# Mutating an antibody Fv against a Schistosoma DUF6451 domain-containing protein

The target, a DUF6451 domain-containing protein from Schistosoma: MEDVKTFTYLGSMIDERGGSDADVKARTSKARATYLQLRNVWNSEQLSTNTRVRIFNTNVKTVLLYGAETWRTTKAIIQKIQMFINSCLRKILQIRWPNTINNNVLWERTNQIPVEEEIRRKRWKWIGHT

The starting antibody Fv: VH: QVQLQQSGPRLVRPSQTLSLTCAISGDSVSSKYNPWSWIRQSPSRGLEWLGRTFFASKWWNDYAVSVKSRITVNPDTSRNQFTLQLNSVTPEDTALYYCARGDWEYMVDVFAYWGQGTLVTVSS VL: QSALTQPASVSGSPGQSITISCTGTSSDIGDYEPVTWYQQHPDKAPKVLLYYNNERDSGVSSRFSGSKSGNTASLTISGLQAEDQADYHCSSEDRDGQEVFGGGTKLTVL

Folding the sequences together gives this model.
Amino acid sequence: MEDVKTFTYLGSMIDERGGSDADVKARTSKARATYLQLRNVWNSEQLSTNTRVRIFNTNVKTVLLYGAETWRTTKAIIQKIQMFINSCLRKILQIRWPNTINNNVLWERTNQIPVEEEIRRKRWKWIGHT
Amino acid sequence: QVQLQQSGPRLVRPSQTLSLTCAISGDSVSSKYNPWSWIRQSPSRGLEWLGRTFFASKWWNDYAVSVKSRITVNPDTSRNQFTLQLNSVTPEDTALYYCARGDWEYMVDVFAYWGQGTLVTVSS
Amino acid sequence: QSALTQPASVSGSPGQSITISCTGTSSDIGDYEPVTWYQQHPDKAPKVLLYYNNERDSGVSSRFSGSKSGNTASLTISGLQAEDQADYHCSSEDRDGQEVFGGGTKLTVL
């Protein structure tokens, strides 16, 4: 039985709920706020698609997936995270109805993999270091 | 429980500024990643989102294109409230005005908490 | 009109199923964004029914279900009851972070 409730870090308030569910909600909220703060980047005609994707990966996906290797993720949580990423990527590619593309094409064009696989890879790296 | 209580005038003359206040209890206006919005409702246009304020490292605002030149939404952390100012109103601004809290753990705003509504008439 | 189009009214008899549509009318809205559904009884603020197209809010009956295909979301109410008589609104977000509501649908239970 782990005694993890007692940790305090970065001056954060300890949530009585604790655990991965609260972290996922905090991460997704912060990632969305960060995405919206950068809307001029996504709408820029001066930046290439590759540059916009790199900025997304380094600023939004990093926030979203911070600590994901420790989460207790369900299919529902994975699906919501994947929908958020896919929506952001479609906006970055300026894909608009009716000229839609499926997720596999989206990932190919943006050099992305399914988020479930990304989390799995982060878990393997995390286990290798601990 | 989160509650939103609205106050402000119910009659405003054309060309004046409409000002409404939304007092918050059970949460803080500076709570990170929970946007605070104004939404209005009229028979001709239905529900219409006007704008929001939110705190994320600093205060940010987003405004609907249709009112962007006339609207200001401001937080007041000392009174735990936020306000709407809509300048240069016309009779087309007559509507039932709501404040609402969004929840950004979803991809889009999900407005789970609403004020009681304030019917504002813009008339001479 | 609204960038999300709903039928102005629908009606049904108790026990029947009805479906309310919500369709994006602009290339800038709603094609991959999730849709939220609200129920609004007279003289009351809207209440969340569904978010993420088909996730029910806490306490919402399983008679309410949702789906989305392409740019069209649907709310289905099965086993229609008298208290379901209300206005129903869909919402989503455009590509610039603007929140958008449909025009609303009045459901009459006969």
């Amino acid at each position: 039985m782990e005694d993890v409730k007692t940790f305090t870090y970065l001056g954060s308030m300890i949530d009585e709920r604790g655990g991965s569910d609260a972290d996922v909600k905090a991460r997704t909220s912060k990632a969305r706020a960060t995405y919206l703060q950068l809307r001029n980047v996504w709408n820029s005609e001066q930046l290439s698609t590759n540059t916009r994707v790199r900025i997304f990966n380094t600023n939004v996906k990093t926030v979203l997936l911070y600590g994901a290797e420790t989460w207790r993720t369900t299919k529902a949580i994975i699906q919501k995270i994947q929908m958020f990423i896919n929506s952001c990527l479609r906006k970055i590619l300026q894909i608009r109805w009716p000229n839609t593309i499926n997720n596999n094409v989206l990932w190919e064009r943006t050099n992305q993999i399914p988020v479930e696989e990304e989390i799995r890879r982060k878990r393997w790296k995390w286990i290798g270091h601990t | 429980q989160v509650q939103l209580q609205q106050s402000g005038p119910r009659l405003v003359r054309p060309s004046q500024t409409l000002s409404l206040t939304c007092a918050i209890s059970g949460d803080s206006v500076s709570s990170k990643y929970n946007p605070w919005s104004w939404i209005r409702q009229s028979p001709s246009r239905g529900l219409e989102w006007l704008g929001r304020t939110f705190f994320a490292s600093k205060w940010w605002n987003d405004y609907a294109v249709s009112v962007k030149s006339r609207i200001t939404v401001n937080p007041d952390t000392s009174r735990n409230q936020f306000t709407l100012q809509l300048n240069s109103v016309t009779p087309e601004d007559t509507a039932l005005y709501y404040c609402a809290r969004g929840d950004w753990e979803y991809m889009v705003d999900v407005f789970a908490y609403w004020g009681q509504g304030t019917l504002v008439t813009v008339s001479s | 009109q609204s960038a999300l189009t709903q039928p102005a009214s629908v009606s049904g008899s108790p026990g029947q199923s009805i479906t309310i549509s919500c369709t994006g009318t602009s290339s800038d809205i709603g094609d991959y964004e999730p849709v939220t559904w609200y129920q609004q009884h007279p003289d009351k603020a809207p209440k969340v029914l569904l978010y993420y197209n088909n996730e029910r809010d806490s306490g919402v009956s399983s008679r309410f279900s949702g789906s989305k295909s392409g740019n069209t979301a649907s709310l289905t109410i099965s086993g229609l009851q008298a208290e379901d008589q209300a206005d129903y609104h869909c919402s989503s977000e455009d590509r610039d972070g603007q929140e958008v509501f449909g025009g609303g649908t009045k459901l009459t239970v006969l």

The site is largely helical and positively charged. Lys25, Arg32 and Arg39 surround the nonpolar Ala33 and Leu36, while a second stretch presents Lys80, Met83, Phe84, Arg90 and Lys91, followed by Arg96 and Trp97 in a loop.

Binder residues are marked HC (heavy chain) or LC (light chain), and unmarked residues are the target's. Numbering is sequential along each chain. All structures and binding outcomes here come from computation rather than experiment.

## Trial 1: HC Phe33, LC Asp27

With phenylalanine in place of HC Tyr33 and aspartate in place of LC Ser27, predicted binding decreases sharply. HC Tyr33 originally rests against Ser29, Lys30 and Ala33, while LC Ser27 grazes Arg96 and Trp97. The variant cannot be placed reliably, so its contacts offer no explanation.

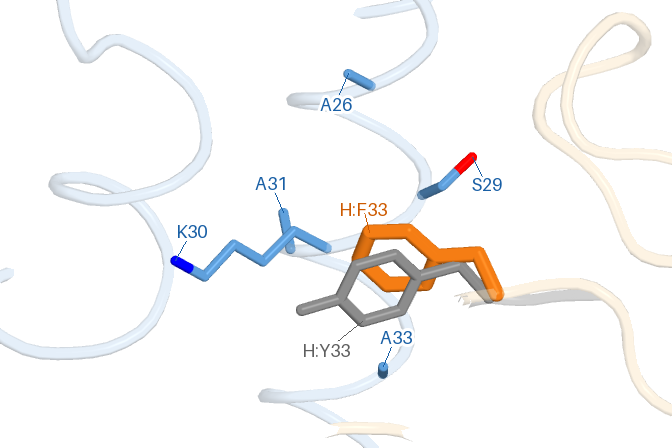
Phenylalanine in place of HC Tyr33, overlaid on the earlier pose near Ser29, Lys30 and Ala33, with the old side chain gray, the new orange and target residues blue. The close-ups each come from a single predicted structure, whose polar contacts are dashed; some don't hold up in repeat predictions, and the text doesn't count them.

## Trial 2: HC Gln109, LC Asp32

Glutamine in place of HC Asp109 and aspartate in place of LC Tyr32 are predicted to enhance binding greatly. LC Tyr32 lies against Arg90 and Thr100 and hydrogen-bonds to the Ile101 backbone. Its replacement meets Asn86 and Ser87 and forms a salt bridge with Arg90, which may outweigh the lost bridge between HC Asp109 and Arg32. Both mutations carry forward.

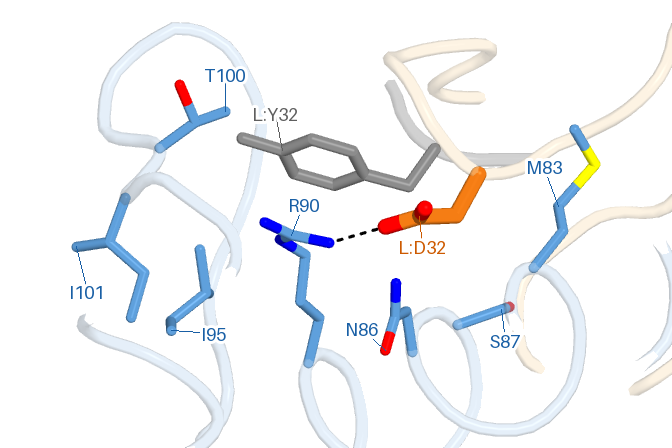
Aspartate in place of LC Tyr32, near Asn86, Ser87 and Arg90.

## Trial 3: LC Thr93, LC Arg94

The binder with threonine in place of LC Glu93 and arginine in place of LC Asp94 is predicted to fall far below the running best. The LC Glu93 salt bridge to Arg32 disappears, neither new residue holds a contact, and the pose shifts. Removing two acids and adding a base probably suits this positive surface poorly.

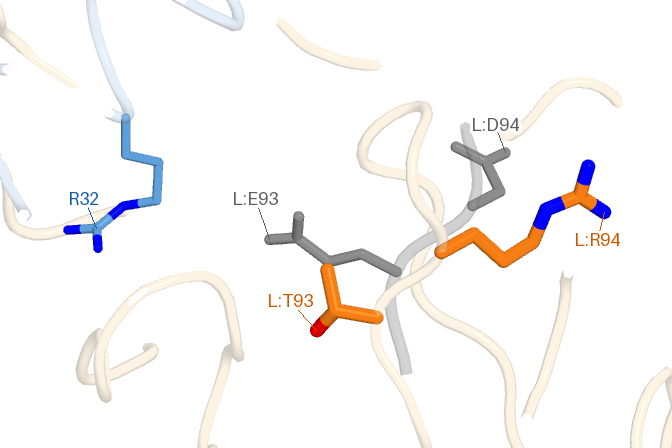
Threonine in place of LC Glu93 and arginine in place of LC Asp94, with Arg32.

## Trial 4: HC Tyr104, LC Asn97

For predicted binding, tyrosine in place of HC Trp104 with asparagine in place of LC Gly97 is beneficial. The aromatic contact moves from Ser29 and Arg32 to Lys25 and Ala26. Where glycine only brushes Leu36, LC Asn97 packs against it and hydrogen-bonds to Lys91. Either mutation could be responsible, and both are kept.

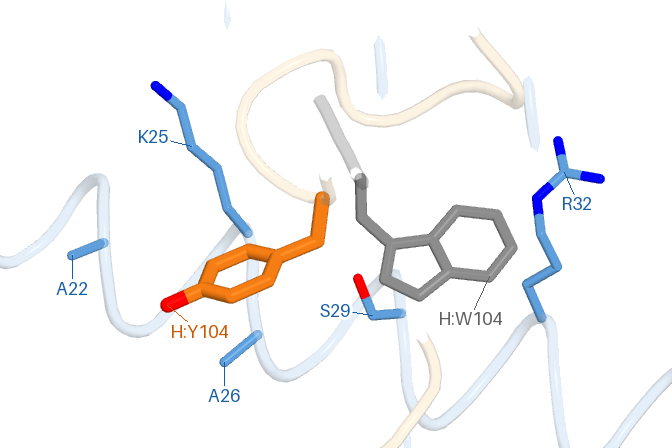
Tyrosine in place of HC Trp104, near Lys25, Ala26, Ser29 and Arg32.

## Trial 5: LC Asn52, LC Asp97

Asparagine in place of LC Tyr52 and aspartate in place of LC Asn97 give a large decrease in computed binding. LC Asp97 gains salt bridges to Arg32 and Lys91, but the packing of LC Tyr52 on Lys80 and Met83 is lost. The new charge pairs may be unable to compensate for the ring.

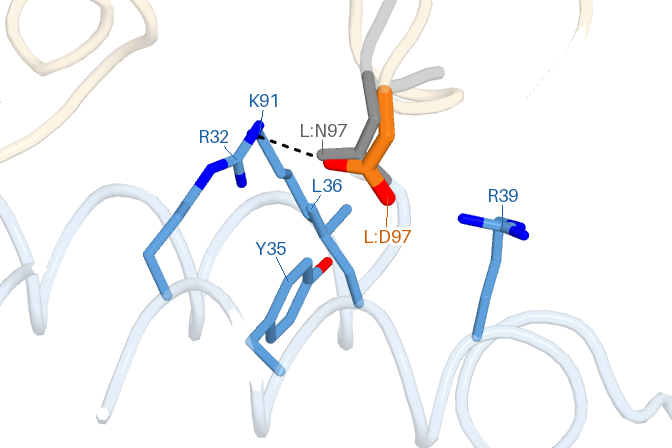
Aspartate in place of LC Asn97, near Arg32, Leu36 and Lys91.

## Trial 6: HC Tyr54, HC Ile108, LC Glu28, LC Thr96

This trial puts tyrosine in place of HC Phe54, isoleucine in place of HC Val108, glutamate in place of LC Asp28 and threonine in place of LC Asp96. The prediction is much weaker binding. The HC ring withdraws from Ala33 and Leu36, and the hold of the LC aspartates on the Arg96–Trp97 loop disappears. The whole binder also moves, obscuring individual effects.

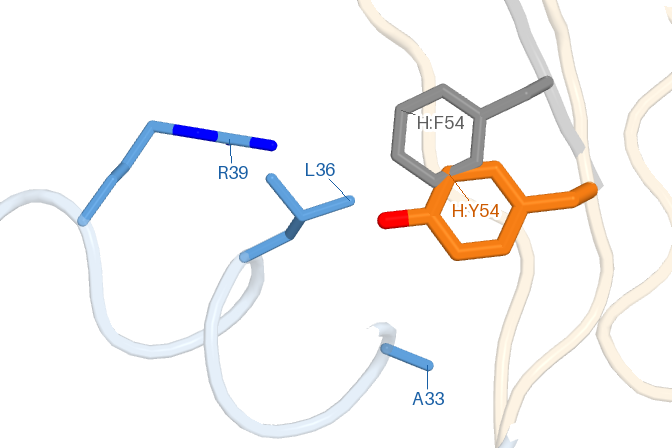
Tyrosine in place of HC Phe54, near Ala33, Leu36 and Arg39.

## Trial 7: HC His109, LC Gly97

The binder with histidine in place of HC Gln109 and glycine in place of LC Asn97 roughly matches the running best in predicted binding. HC Gln109 has only a marginal Arg32 contact to lose. Glycine gives up the Lys91 hydrogen bond and most contact with Leu36, suggesting that neither is essential here. The running best is unchanged.

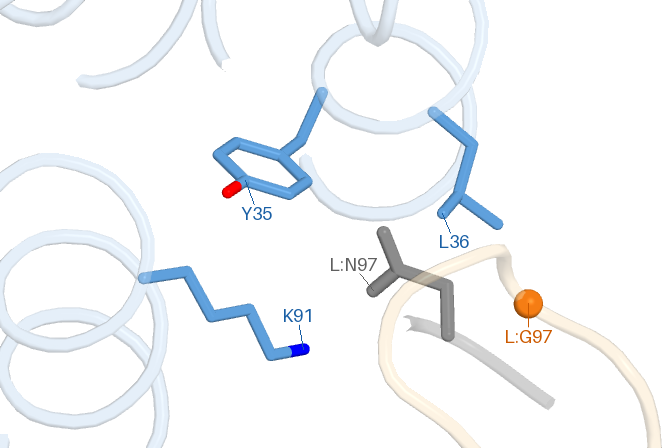
Glycine in place of LC Asn97, near Tyr35, Leu36 and Lys91.

## Trial 8: LC Glu32, LC Leu33

For modelled binding, glutamate in place of LC Asp32 with leucine in place of LC Glu33 is strongly detrimental. The longer acid still pairs with Arg90, but leucine cannot reproduce the LC Glu33 hydrogen bond to Ser87 or salt bridge to Lys91. Those losses and an altered pose plausibly explain the decline.

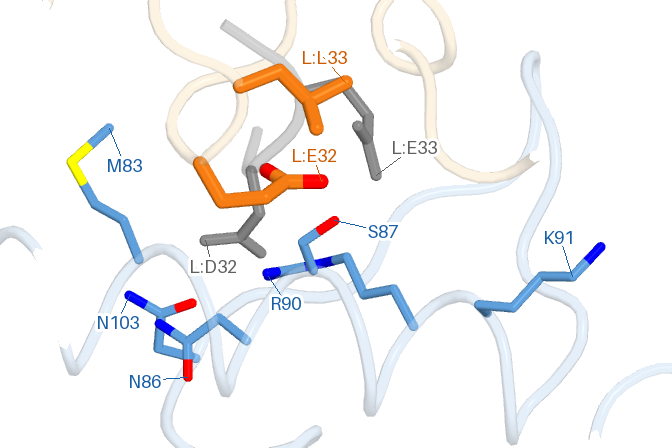
Glutamate in place of LC Asp32 and leucine in place of LC Glu33, near Ser87, Arg90 and Lys91.

## Trial 9: HC Leu103, HC Trp104, HC Asp109, LC Asn96

With leucine in place of HC Asp103, tryptophan in place of HC Tyr104, aspartate in place of HC Gln109 and asparagine in place of LC Asp96, predicted binding increases. The larger ring leaves Lys25 and Ala26 to span Ser29, Arg32, Ala33 and Leu36, and HC Asp109 regains its Arg32 salt bridge. LC Asn96 holds Arg96 by a hydrogen bond instead of a salt bridge, while HC position 103 has no stable contact in either form. Packing and charge pairing around Arg32 are a likely, though unisolated, cause. All four mutations carry forward.

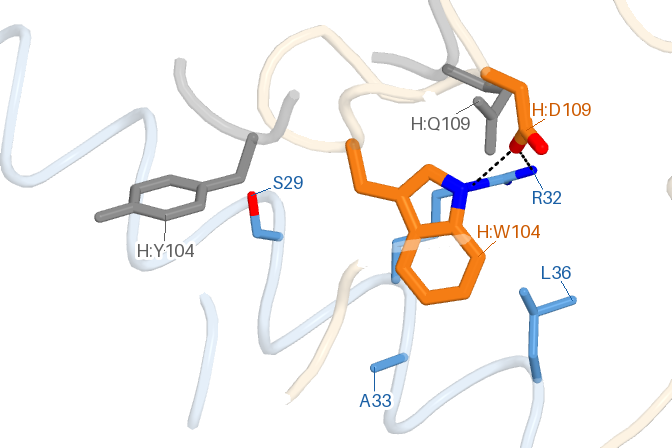
Tryptophan in place of HC Tyr104 and aspartate in place of HC Gln109, near Arg32 and Leu36, with the old binder overlaid on the new pose.

## Trial 10: HC Tyr60, LC Tyr32

Tyrosine in place of both HC Trp60 and LC Asp32 is predicted to reduce binding greatly. HC Tyr60 keeps Gln37 but loses Arg39. LC Tyr32 recovers its contacts with Thr100 and Ile101, yet offers Arg90 only packing, probably a poor substitute for a salt bridge.

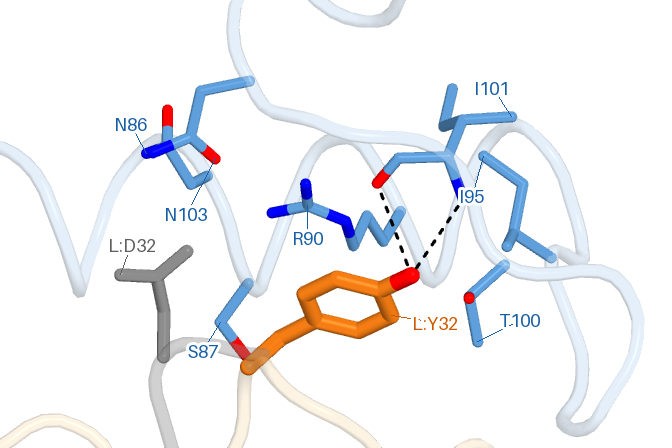
Tyrosine in place of LC Asp32, near Arg90, Thr100 and Ile101.

## Trial 11: HC Tyr52, HC Leu57, LC Lys31, LC Asp93

The binder with tyrosine in place of HC Arg52, leucine in place of HC Ser57, lysine in place of LC Asp31 and aspartate in place of LC Glu93 is predicted to underperform the running best. One positive charge leaves the vicinity of Arg32, but another arrives against Arg90. HC Leu57 loses the hydrogen bonding to Gln37, and the shorter LC Asp93 keeps Arg32 but loses Lys91. Together these costs appear to exceed any relief from repulsion.

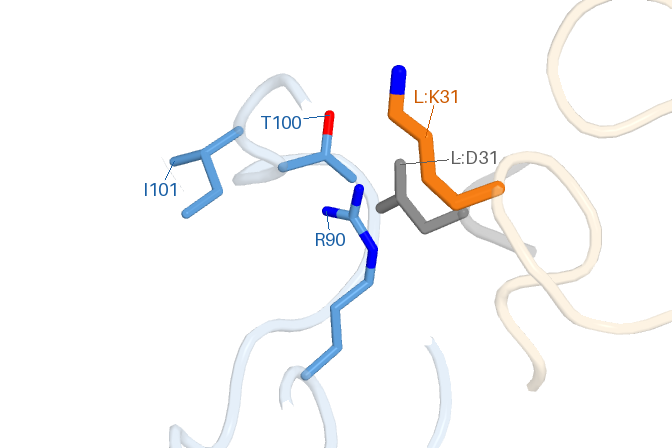
Lysine in place of LC Asp31, near Arg90, Thr100 and Ile101.

## Trial 12: HC Leu107, LC Thr32

For predicted binding, leucine in place of HC Met107 with threonine in place of LC Asp32 is detrimental. In a shifted pose, leucine meets Thr28, Leu64, Ile81 and Phe84 but lacks methionine's backbone hydrogen bond to Arg32. Threonine touches Arg90 without balancing its charge. Either polar loss could matter.

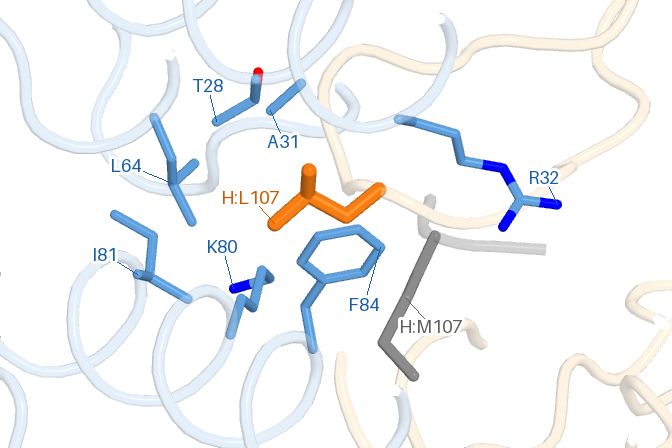
Leucine in place of HC Met107, near Thr28, Leu64, Ile81 and Phe84.

## Trial 13: HC Asp57, HC Tyr60

Aspartate in place of HC Ser57 and tyrosine in place of HC Trp60 leave computed binding about the same. Hydrogen bonding to Gln37 and packing on Arg39 are lost, while LC Asp31 gains a salt bridge to Arg90. Tolerance of HC Tyr60 here points to LC Tyr32 as the likelier liability in trial 10. Neither mutation is kept.

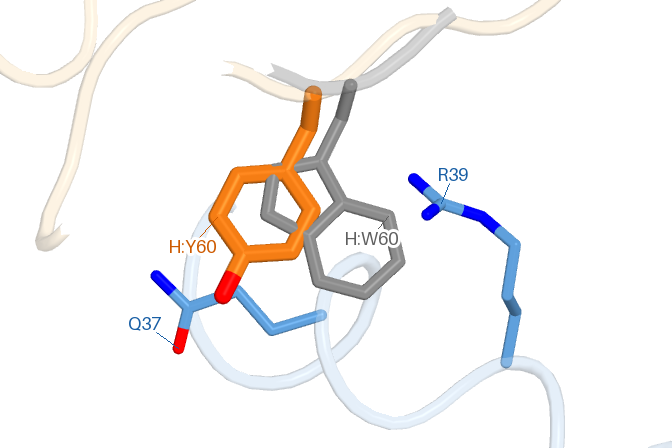
Tyrosine in place of HC Trp60, near Gln37 and Arg39.

## Trial 14: HC Tyr104, LC Asn52

With tyrosine in place of HC Trp104 and asparagine in place of LC Tyr52, the prediction is greatly reduced binding. HC Tyr104 touches the same residues as tryptophan, whereas LC Asn52 scarcely reaches Lys80 and Met83. As in trial 5, losing the LC ring is the likelier cause, although it is never tested alone.

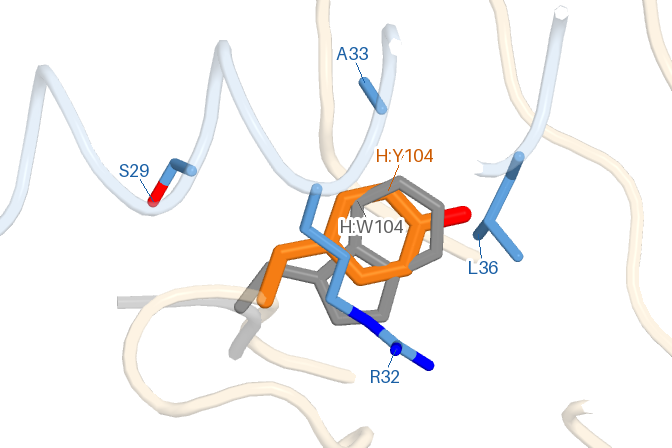
Tyrosine in place of HC Trp104, near Ser29, Arg32, Ala33 and Leu36.

## Trial 15: HC Val56, HC Asp105, HC Phe106, LC Pro96

The binder with valine in place of HC Ala56, aspartate in place of HC Glu105, phenylalanine in place of HC Tyr106 and proline in place of LC Asn96 trails the running best badly in predicted binding. The shortened acid loses Lys25 and Ser29, and proline loses the Arg96 hydrogen bond. The binder resettles with valine on Ala33, phenylalanine on Thr28 and Lys80, and proline on Tyr35 and Lys91, but this packing apparently does not compensate.

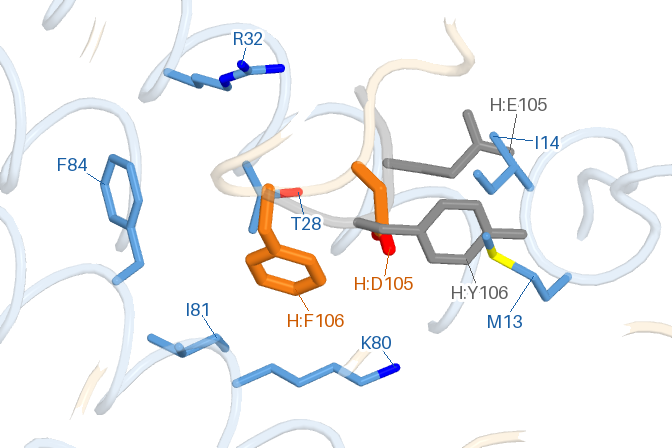
Phenylalanine in place of HC Tyr106 and aspartate in place of HC Glu105, near Thr28, Arg32 and Lys80, with the old binder overlaid on the new pose.

## Trial 16: HC His106, LC Glu28, LC Gly93, LC Ser97

For modelled binding, histidine in place of HC Tyr106, glutamate in place of LC Asp28, glycine in place of LC Glu93 and serine in place of LC Asn97 are jointly detrimental. Histidine stays peripheral, like the tyrosine, while LC Glu28 loses Trp97 and LC Ser97 only skims Leu36. Glycine removes salt bridges to Arg32 and Lys91, plausibly the main cost.

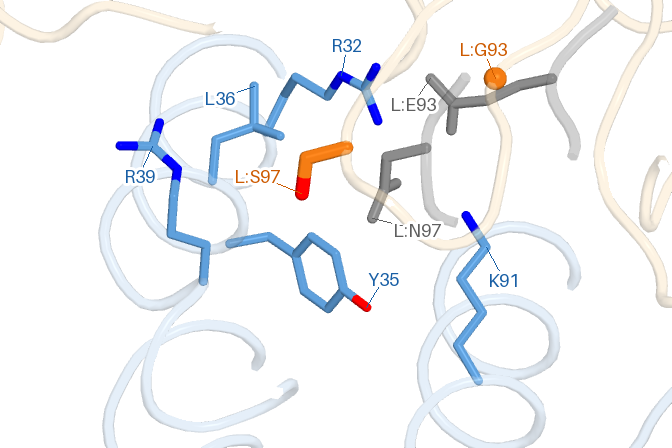
Serine in place of LC Asn97 and glycine in place of LC Glu93, near Arg32, Leu36 and Lys91.

## Trial 17: HC Gln33, HC Val104, HC Thr109, LC Thr32

With glutamine in place of HC Tyr33, valine in place of HC Trp104 and threonine in place of both HC Asp109 and LC Asp32, predicted binding decreases steeply. Glutamine trades packing on Lys30 and Ala33 for a Ser29 hydrogen bond, and valine reaches only Arg32. The threonines forfeit salt bridges to Arg32 and Arg90. The pose changes, perhaps because several anchors go at once.

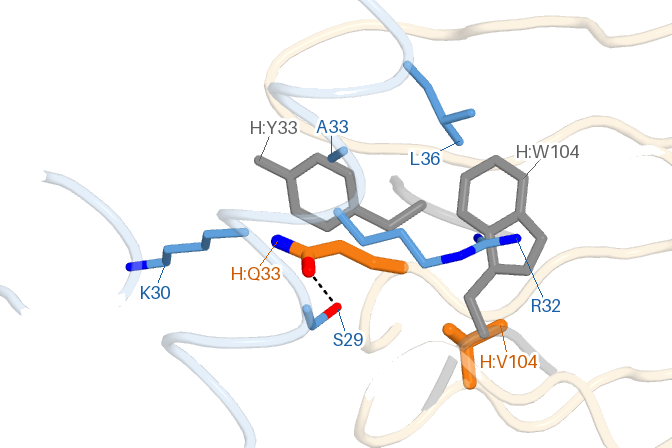
Valine in place of HC Trp104 and glutamine in place of HC Tyr33, near Ser29, Arg32 and Ala33.

## The best design and what the target wants

The trial 9 design ranks highest, with predicted binding far above the start and a confidently modelled interface. It differs from the start by HC Leu103, LC Asp32, LC Asn96 and LC Asn97.

Its sequence: VH: QVQLQQSGPRLVRPSQTLSLTCAISGDSVSSKYNPWSWIRQSPSRGLEWLGRTFFASKWWNDYAVSVKSRITVNPDTSRNQFTLQLNSVTPEDTALYYCARGLWEYMVDVFAYWGQGTLVTVSS VL: QSALTQPASVSGSPGQSITISCTGTSSDIGDDEPVTWYQQHPDKAPKVLLYYNNERDSGVSSRFSGSKSGNTASLTISGLQAEDQADYHCSSEDRNNQEVFGGGTKLTVL

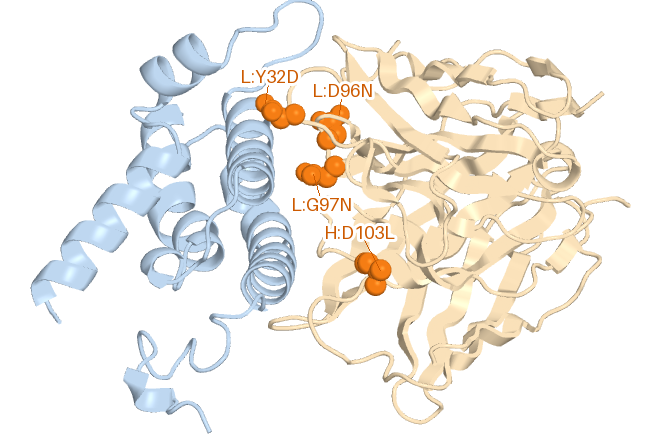
The whole final complex, with the target pale blue, the binder pale orange and side chains that differ from the start as orange spheres.

The predictions favor acids placed against the target's basic residues. The best supported are LC Asp32 at Arg90 and LC Glu93 between Arg32 and Lys91. LC Glu33 adds a hydrogen bond to Ser87, and HC Asp109 pairs with Arg32, although a design can improve without that bridge.

They also favor aromatic packing, with LC Tyr52 on Lys80 and Met83, HC Tyr33 on Lys30 and Ala33, and a large ring at HC position 104, where tryptophan spans Ser29 to Leu36. HC positions 57 and 60 and LC position 97 appear more tolerant.

The predictions disfavor removing those rings, neutralizing the LC acids at positions 32, 33 and 93, and adding positive charge. Even exchanges between aspartate and glutamate occur only in lower-ranked variants, suggesting that reach matters alongside charge. Because every trial combines mutations, each of these preferences remains an inference.